User: The target is tRNA threonylcarbamoyladenosine biosynthesis protein TsaE, from unclassified candidate division Zixibacteria.

Target sequence: MHMEKKTYSPEKTKEFGKSLSQQLKPGSVVALIGSLGSGKTVLIQGICSGLGVEKAVTSPSFVIINEYPGRWHNSPVWIYHFDLYRLENVDEFIKLGYEEYFYGRGITLIEWAEKVKPFLPKKRWEINLKILSENEREIRVEQF

Starting nanobody, numbered sequentially: EVQLVESGGGLVQAGGSLRLSCVASGITISNNRMAWYRQPPGNERDWVATIYEDITNYADSVKGRFTVSRDNAKNTLYLQMNSLEPEDTATYYCWDRASLIWGQGTLVTVSS

Folding the sequences together gives this model.
């Protein structure tokens, strides 16, 4: 699947994320790629909202990974939120025990996923966010 | 200083059982998210099982055969492995999410 969307506000980016969440399922891995300020976290907030996450969704601090309880078709599901912005080398990534998150039954959302491209599952979603202007974003979605 | 030390690996015949132990020091594991991983010879690392509070979760390949548990008094995580198969041959590692510390590994060899 391939989809392209332009948004003109953070609210619209979040709305798009919420609609996209309807296509995710337990085991889905979503790799987000885009520059600082492109809306990756806002999109993730929308996705998490669509999956019943009630806690505030913010970028992880020292531990790179946040875990949120969510819901999928009336069943509980874990939502795993990676933010690899501060990742400096592959050895740090290997220490995270990423395999459970990438190959388990949760839904995994990865900011700055290009930093670990060789480790990403073959079956995944890739979302590229591009800043077109101050308020305009281009969101390209591919499913592999 | 956080340290995880695995033990209990060895040679076992297919169909047999082993219990692995992971003794933790420098942390109290009672509520921690901890997991077992394994690396088969010459292959990539695989996730095996996770325990977080009272909730356990298992990889499909081991579900029904392996059981993760912990003993808070001994600050020890266990992996009970039953009905072992040759494909279970691997070095098994203990991992703690909070500290991101890995143990040194213990080798399990399952012979046909």

All structures and binding outcomes here are predictions from modeled complexes, not measurements.

What does R33Y+L100V do to the binder?

Expert: It is predicted to impair binding severely. In CDR1, R33 forms salt bridges with target E67 and E100 and hydrogen-bonds to target Y80, while L100 in CDR3 rests against target L96. The variant has no reliable bound arrangement. Losing the positive charge is a plausible cause, but the swaps are not tested separately.

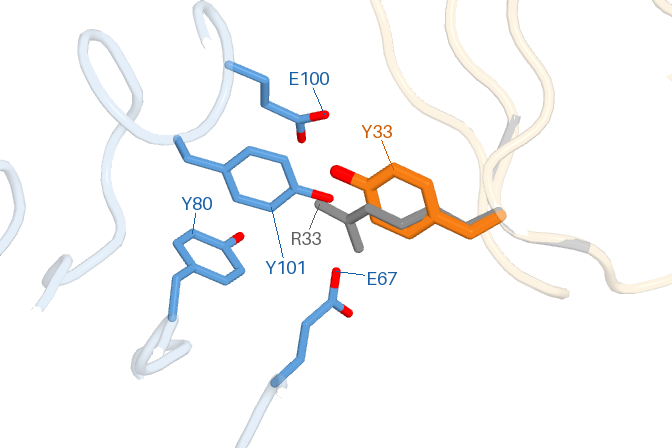
R33Y overlaid on the earlier pose near target E67, Y80, E100 and Y101, with the old side chain gray, the new one orange and target residues blue. Throughout, dashed lines are the polar contacts of just the one model drawn; a bond that most other predictions lack is treated as absent in the text.

User: What about N57D in CDR2?

Expert: Predicted binding is essentially unchanged. N57 has no stable partner, whereas D57 forms a salt bridge with target R105, as does binder D60. The charges match, but exposed pairs may gain little over contact with water. The starting design remains the incumbent.

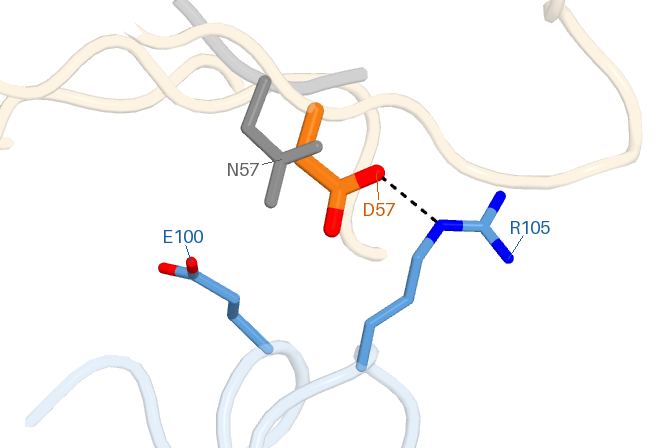
N57D with target E100 and R105.

User: And S99N in CDR3?

Expert: This swap is predicted to impair binding greatly. Binder S99 has no consistent contact with the target, yet with asparagine the complex cannot be placed confidently. The contacts do not explain this, though the loop's shape might be affected.

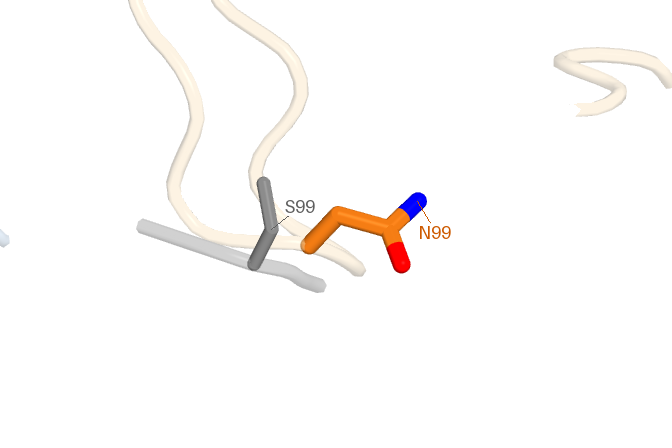
S99N, with no target residue close enough to draw.

User: How does T50V+Y52S fare?

Expert: The models predict sharply impaired binding. In CDR2, T50 packs against and hydrogen-bonds to target E100, and Y52 leans on target W78. Valine lacks the hydroxyl and serine lacks the ring, so either loss could be why no dependable pose emerges.

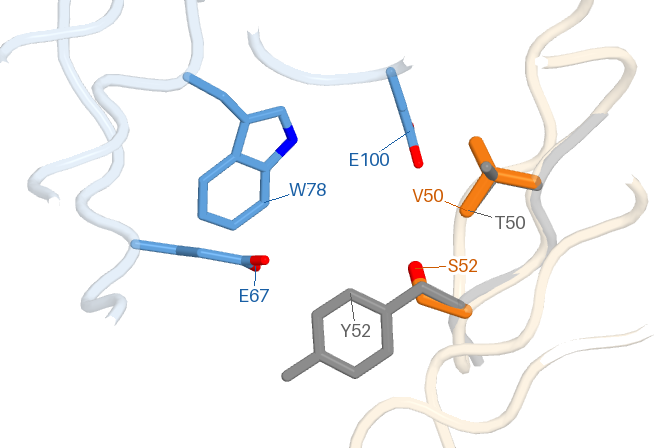
T50V+Y52S overlaid on the earlier pose, with target E67, W78 and E100.

User: What happens with L100K?

Expert: Binding is predicted to be badly impaired. Binder L100 touches the hydrophobic target L96, and the lysine variant has no convincing pose. A positive charge may be unwelcome so close to target K95.

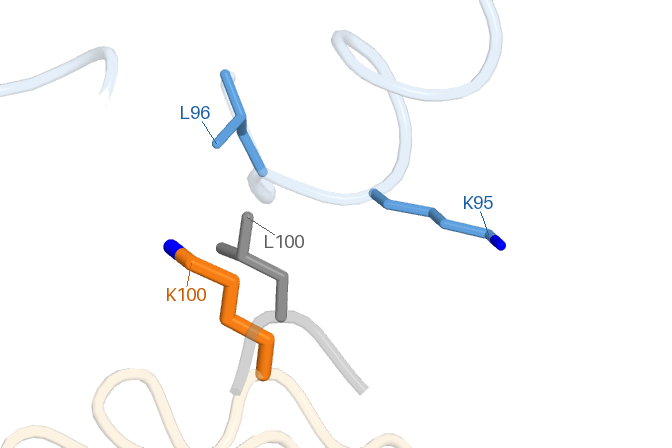
L100K beside target K95 and L96.

User: What does R33N do?

Expert: It is predicted to impair binding heavily, leaving the complex uncertain. Asparagine can hydrogen-bond, but it is short and neutral and cannot replace arginine's salt bridges to target E67 and E100. Since this swap comes alone, it shows that the modeled interface depends on binder R33.

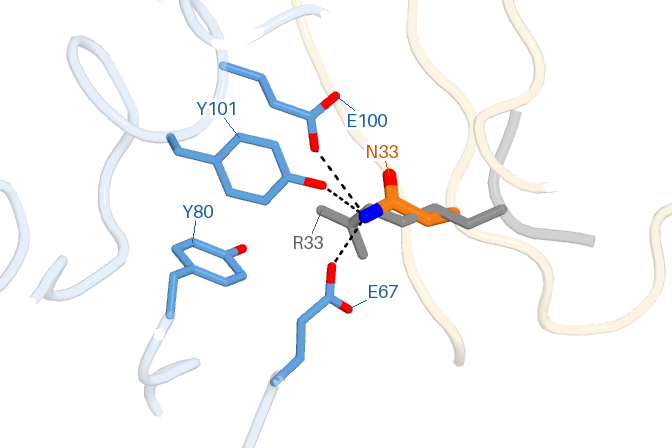
R33N with target E67, Y80, E100 and Y101.

User: And R33M+R97M?

Expert: A large impairment of binding is predicted, with no trustworthy pose. Like R33, binder R97 in CDR3 pairs with target E67, and it also hydrogen-bonds to target Y101 and the I65 backbone. Methionine keeps much of arginine's length without its charge or hydrogen-bond donors. The change at binder position 33 could suffice, so this says little about position 97.

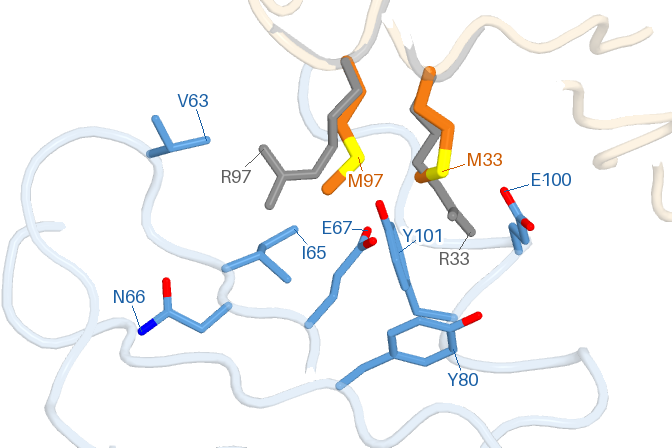
R33M+R97M overlaid on the earlier pose, with target residues including I65, E67, Y80, E100 and Y101.

User: What about W95H in CDR3?

Expert: This one is predicted to improve binding, and it becomes the incumbent. Binder W95 hydrogen-bonds to the backbone of target K95 and packs against target L96 and G97. Histidine keeps the hydrogen bond with less packing, while binder R97 loses its links to target E67 and the I65 backbone. These losses do not explain the gain, though a smaller, more polar ring may sit more easily against the target's backbone.

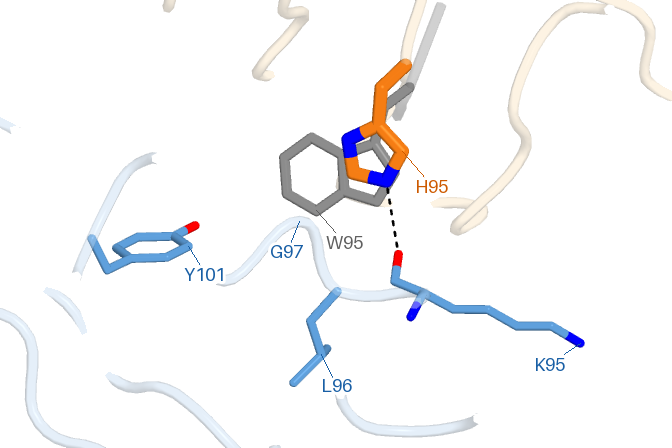
W95H with target K95, L96, G97 and Y101.

User: With H95 in place, what does I55S+L100N do?

Expert: The pair is predicted to impair binding. Neither isoleucine nor serine at CDR2 position 55 holds a steady contact. Binder N100 lies against target K95 instead of L96, and binder H95 loses its hydrogen bond to the target backbone. That may contribute, but neither swap can be singled out.

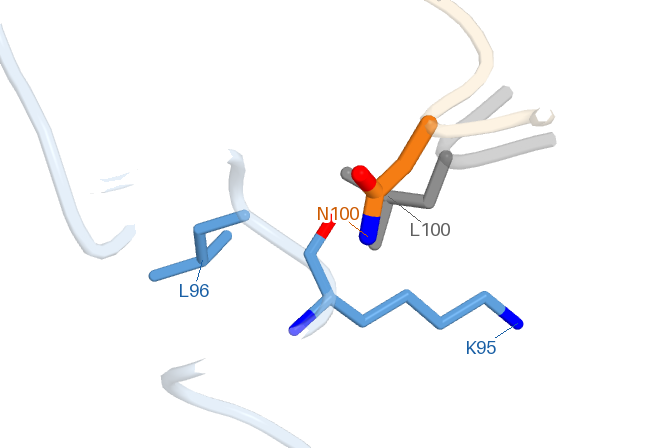
L100N beside target K95 and L96.

User: How about R33P+R97F?

Expert: Predicted binding is drastically impaired, and no clear pose remains. Proline removes R33's salt bridges to target E67 and E100 and constrains the backbone. Phenylalanine cannot make R97's hydrogen bond to target Y101. Losing R33 may again be enough.

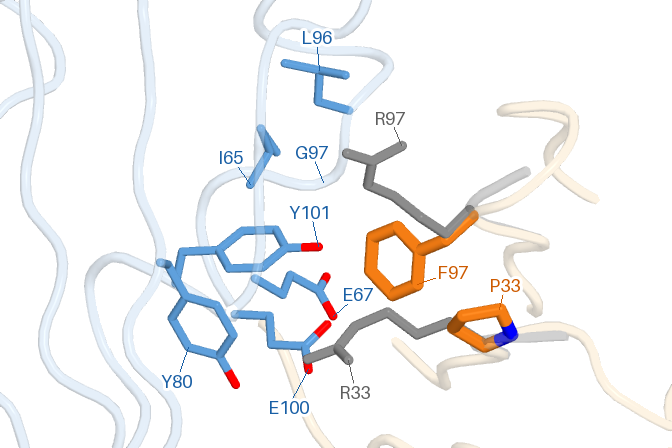
R33P+R97F overlaid on the earlier pose, with target residues including I65, E67, Y80, E100 and Y101.

User: What comes of L100A?

Expert: It leaves predicted binding about level, so the incumbent stays. Alanine touches target K95 rather than L96, and binder R97 regains its salt bridge with target E67. Leucine's packing therefore seems dispensable here, which suggests that the trouble with lysine comes from what it adds.

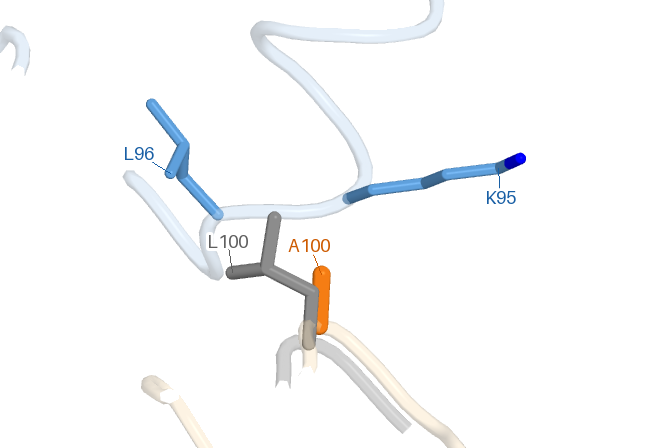
L100A beside target K95 and L96.

User: And R97Y?

Expert: No real change in binding is predicted, and the swap is not kept. Arginine packs against target I65 and hydrogen-bonds to Y101, whereas tyrosine packs against target E100 and Y101 and hydrogen-bonds to E100. Binder R33 gains packing with target Y80, but binder H95 loses its backbone hydrogen bond. The exchanges may balance, and a positive charge appears optional at binder position 97.

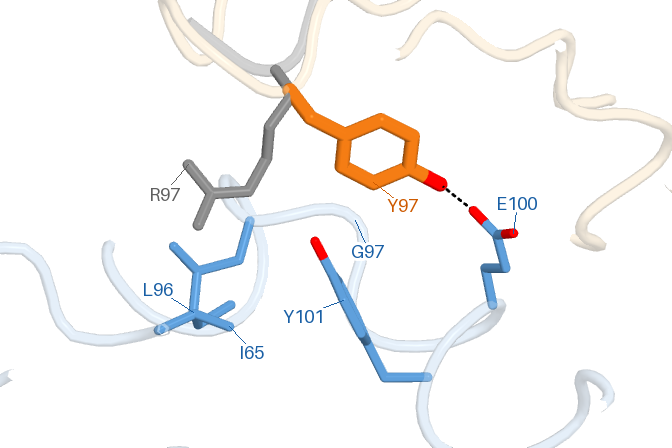
R97Y with target I65, L96, G97, E100 and Y101.

User: What does R33N do alongside H95?

Expert: Here too it is predicted to impair binding severely. The incumbent's R33 still bridges target E67 and E100 and hydrogen-bonds to Y80, and the asparagine variant finds no reliable pose. H95 evidently does not relieve that dependence.

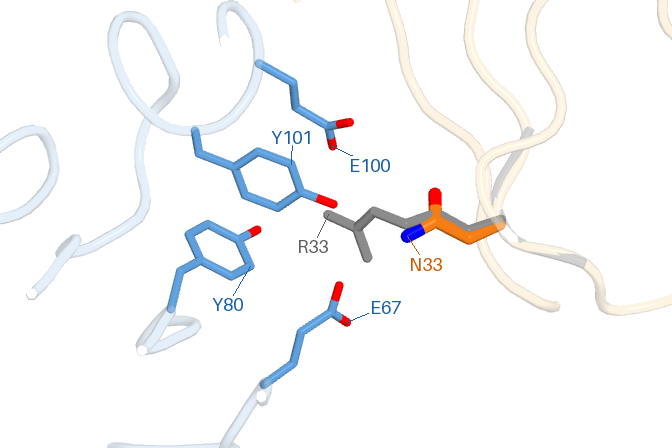
R33N overlaid on the earlier pose, with target E67, Y80, E100 and Y101.

User: What about I55F+N57D?

Expert: Together they are predicted to improve binding, giving a new incumbent. Neither original residue has a steady partner. Now F55 packs against target W78, while D57 lies against target G104 and R105, forming a salt bridge with R105 and a hydrogen bond to its backbone. Binder R33 adds packing with target E100 and Y101, and framework W47 with target Y103.

An aromatic ring suits tryptophan, and an acid suits arginine. N57D alone is neutral in the starting design, but I55F is never tested alone, so the credit belongs to the pair.

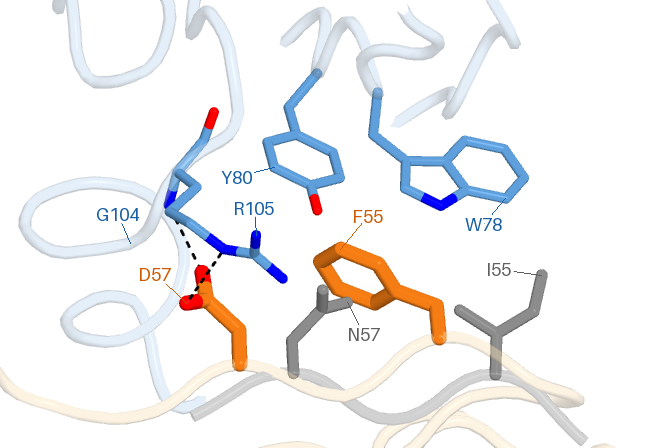
I55F+N57D with target W78, Y80, G104 and R105.

User: What does H95W do in this setting?

Expert: Restoring tryptophan is predicted to impair binding, so H95 stays. Both rings hydrogen-bond to the target K95 backbone and touch L96, and tryptophan also reaches G97. Binder Y58 and D60 gain links to target R105, and binder R97 to the I65 backbone. Meanwhile, binder R33 loses packing with target E100, W47 with Y103, and T56 its backbone bond to R105. The bulkier ring may shift how the binder sits, and histidine is favored in both backgrounds.

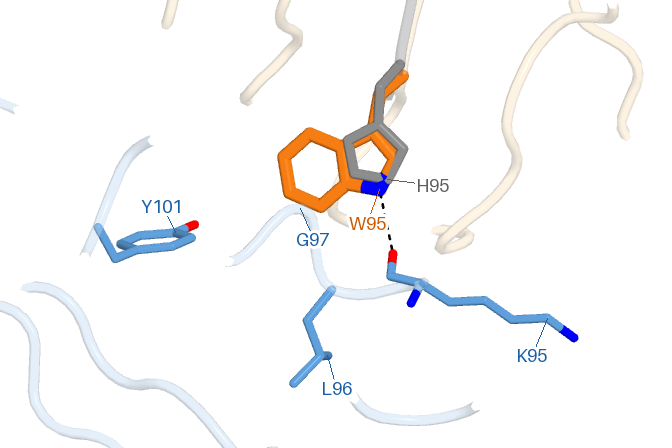
H95W with target K95, L96, G97 and Y101.

User: And R33F?

Expert: The prediction is strongly impaired binding, without a credible pose. Binder R33 now packs against target Y80, E100 and Y101, which a ring might imitate. Phenylalanine, however, offers neither the salt bridges to target E67 and E100 nor the hydrogen bond to Y80.

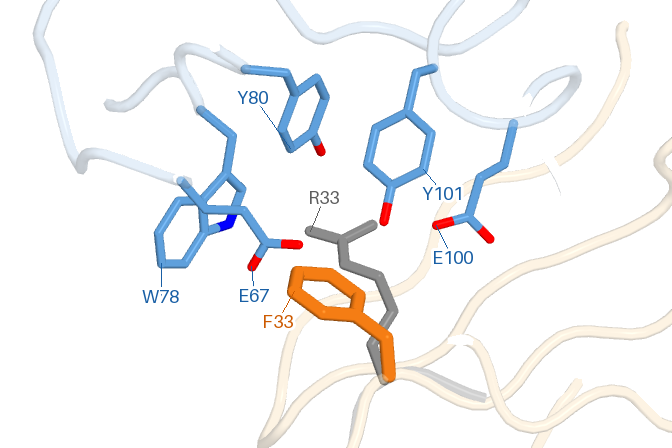
R33F overlaid on the earlier pose, with target E67, W78, Y80, E100 and Y101.

User: Which design comes out best?

Expert: The one carrying I55F+N57D+W95H. It is predicted to bind far better than the start, although its modeled interface is only moderately confident.

Final sequence: EVQLVESGGGLVQAGGSLRLSCVASGITISNNRMAWYRQPPGNERDWVATIYEDFTDYADSVKGRFTVSRDNAKNTLYLQMNSLEPEDTATYYCHDRASLIWGQGTLVTVSS

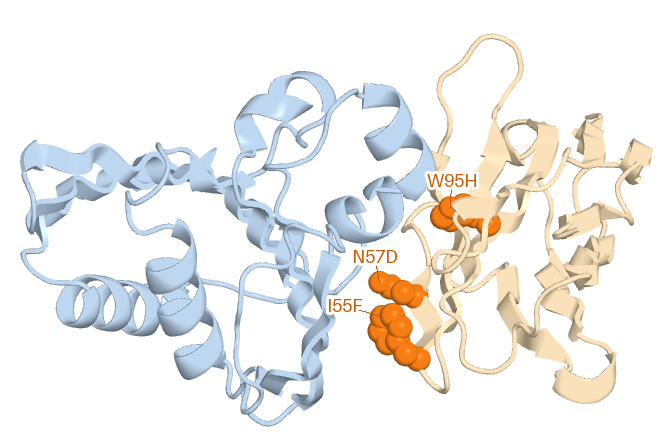
The whole final complex, with the target pale blue, the binder pale orange and side chains that differ from the start as orange spheres.

User: What does this target want from a binder?

Expert: Above all, the predictions favor arginine at binder position 33, long and positive enough to join target E67 on a strand to E100 on a helix. Every variant lacking it fares far worse.

In CDR2, they favor F55 and D57 together, an aromatic ring for target W78 and an acid for target R105. They also favor keeping the pair T50 and Y52, with a hydroxyl for target E100 and another ring for W78.

In CDR3, histidine is preferred to tryptophan at position 95, donating a hydrogen bond to the target K95 backbone with less bulk. Binder position 97 accepts arginine or tyrosine, and position 100 accepts leucine or alanine.

Framework Y37, R45, W47 and W102 also carry the modeled interface, with R45 pairing with target E99 and the aromatics lying around target G97, E99 and Y103, though none is varied.

The predictions argue against replacing R33, making T50V+Y52S or I55S+L100N, and placing asparagine at binder position 99 or lysine at 100.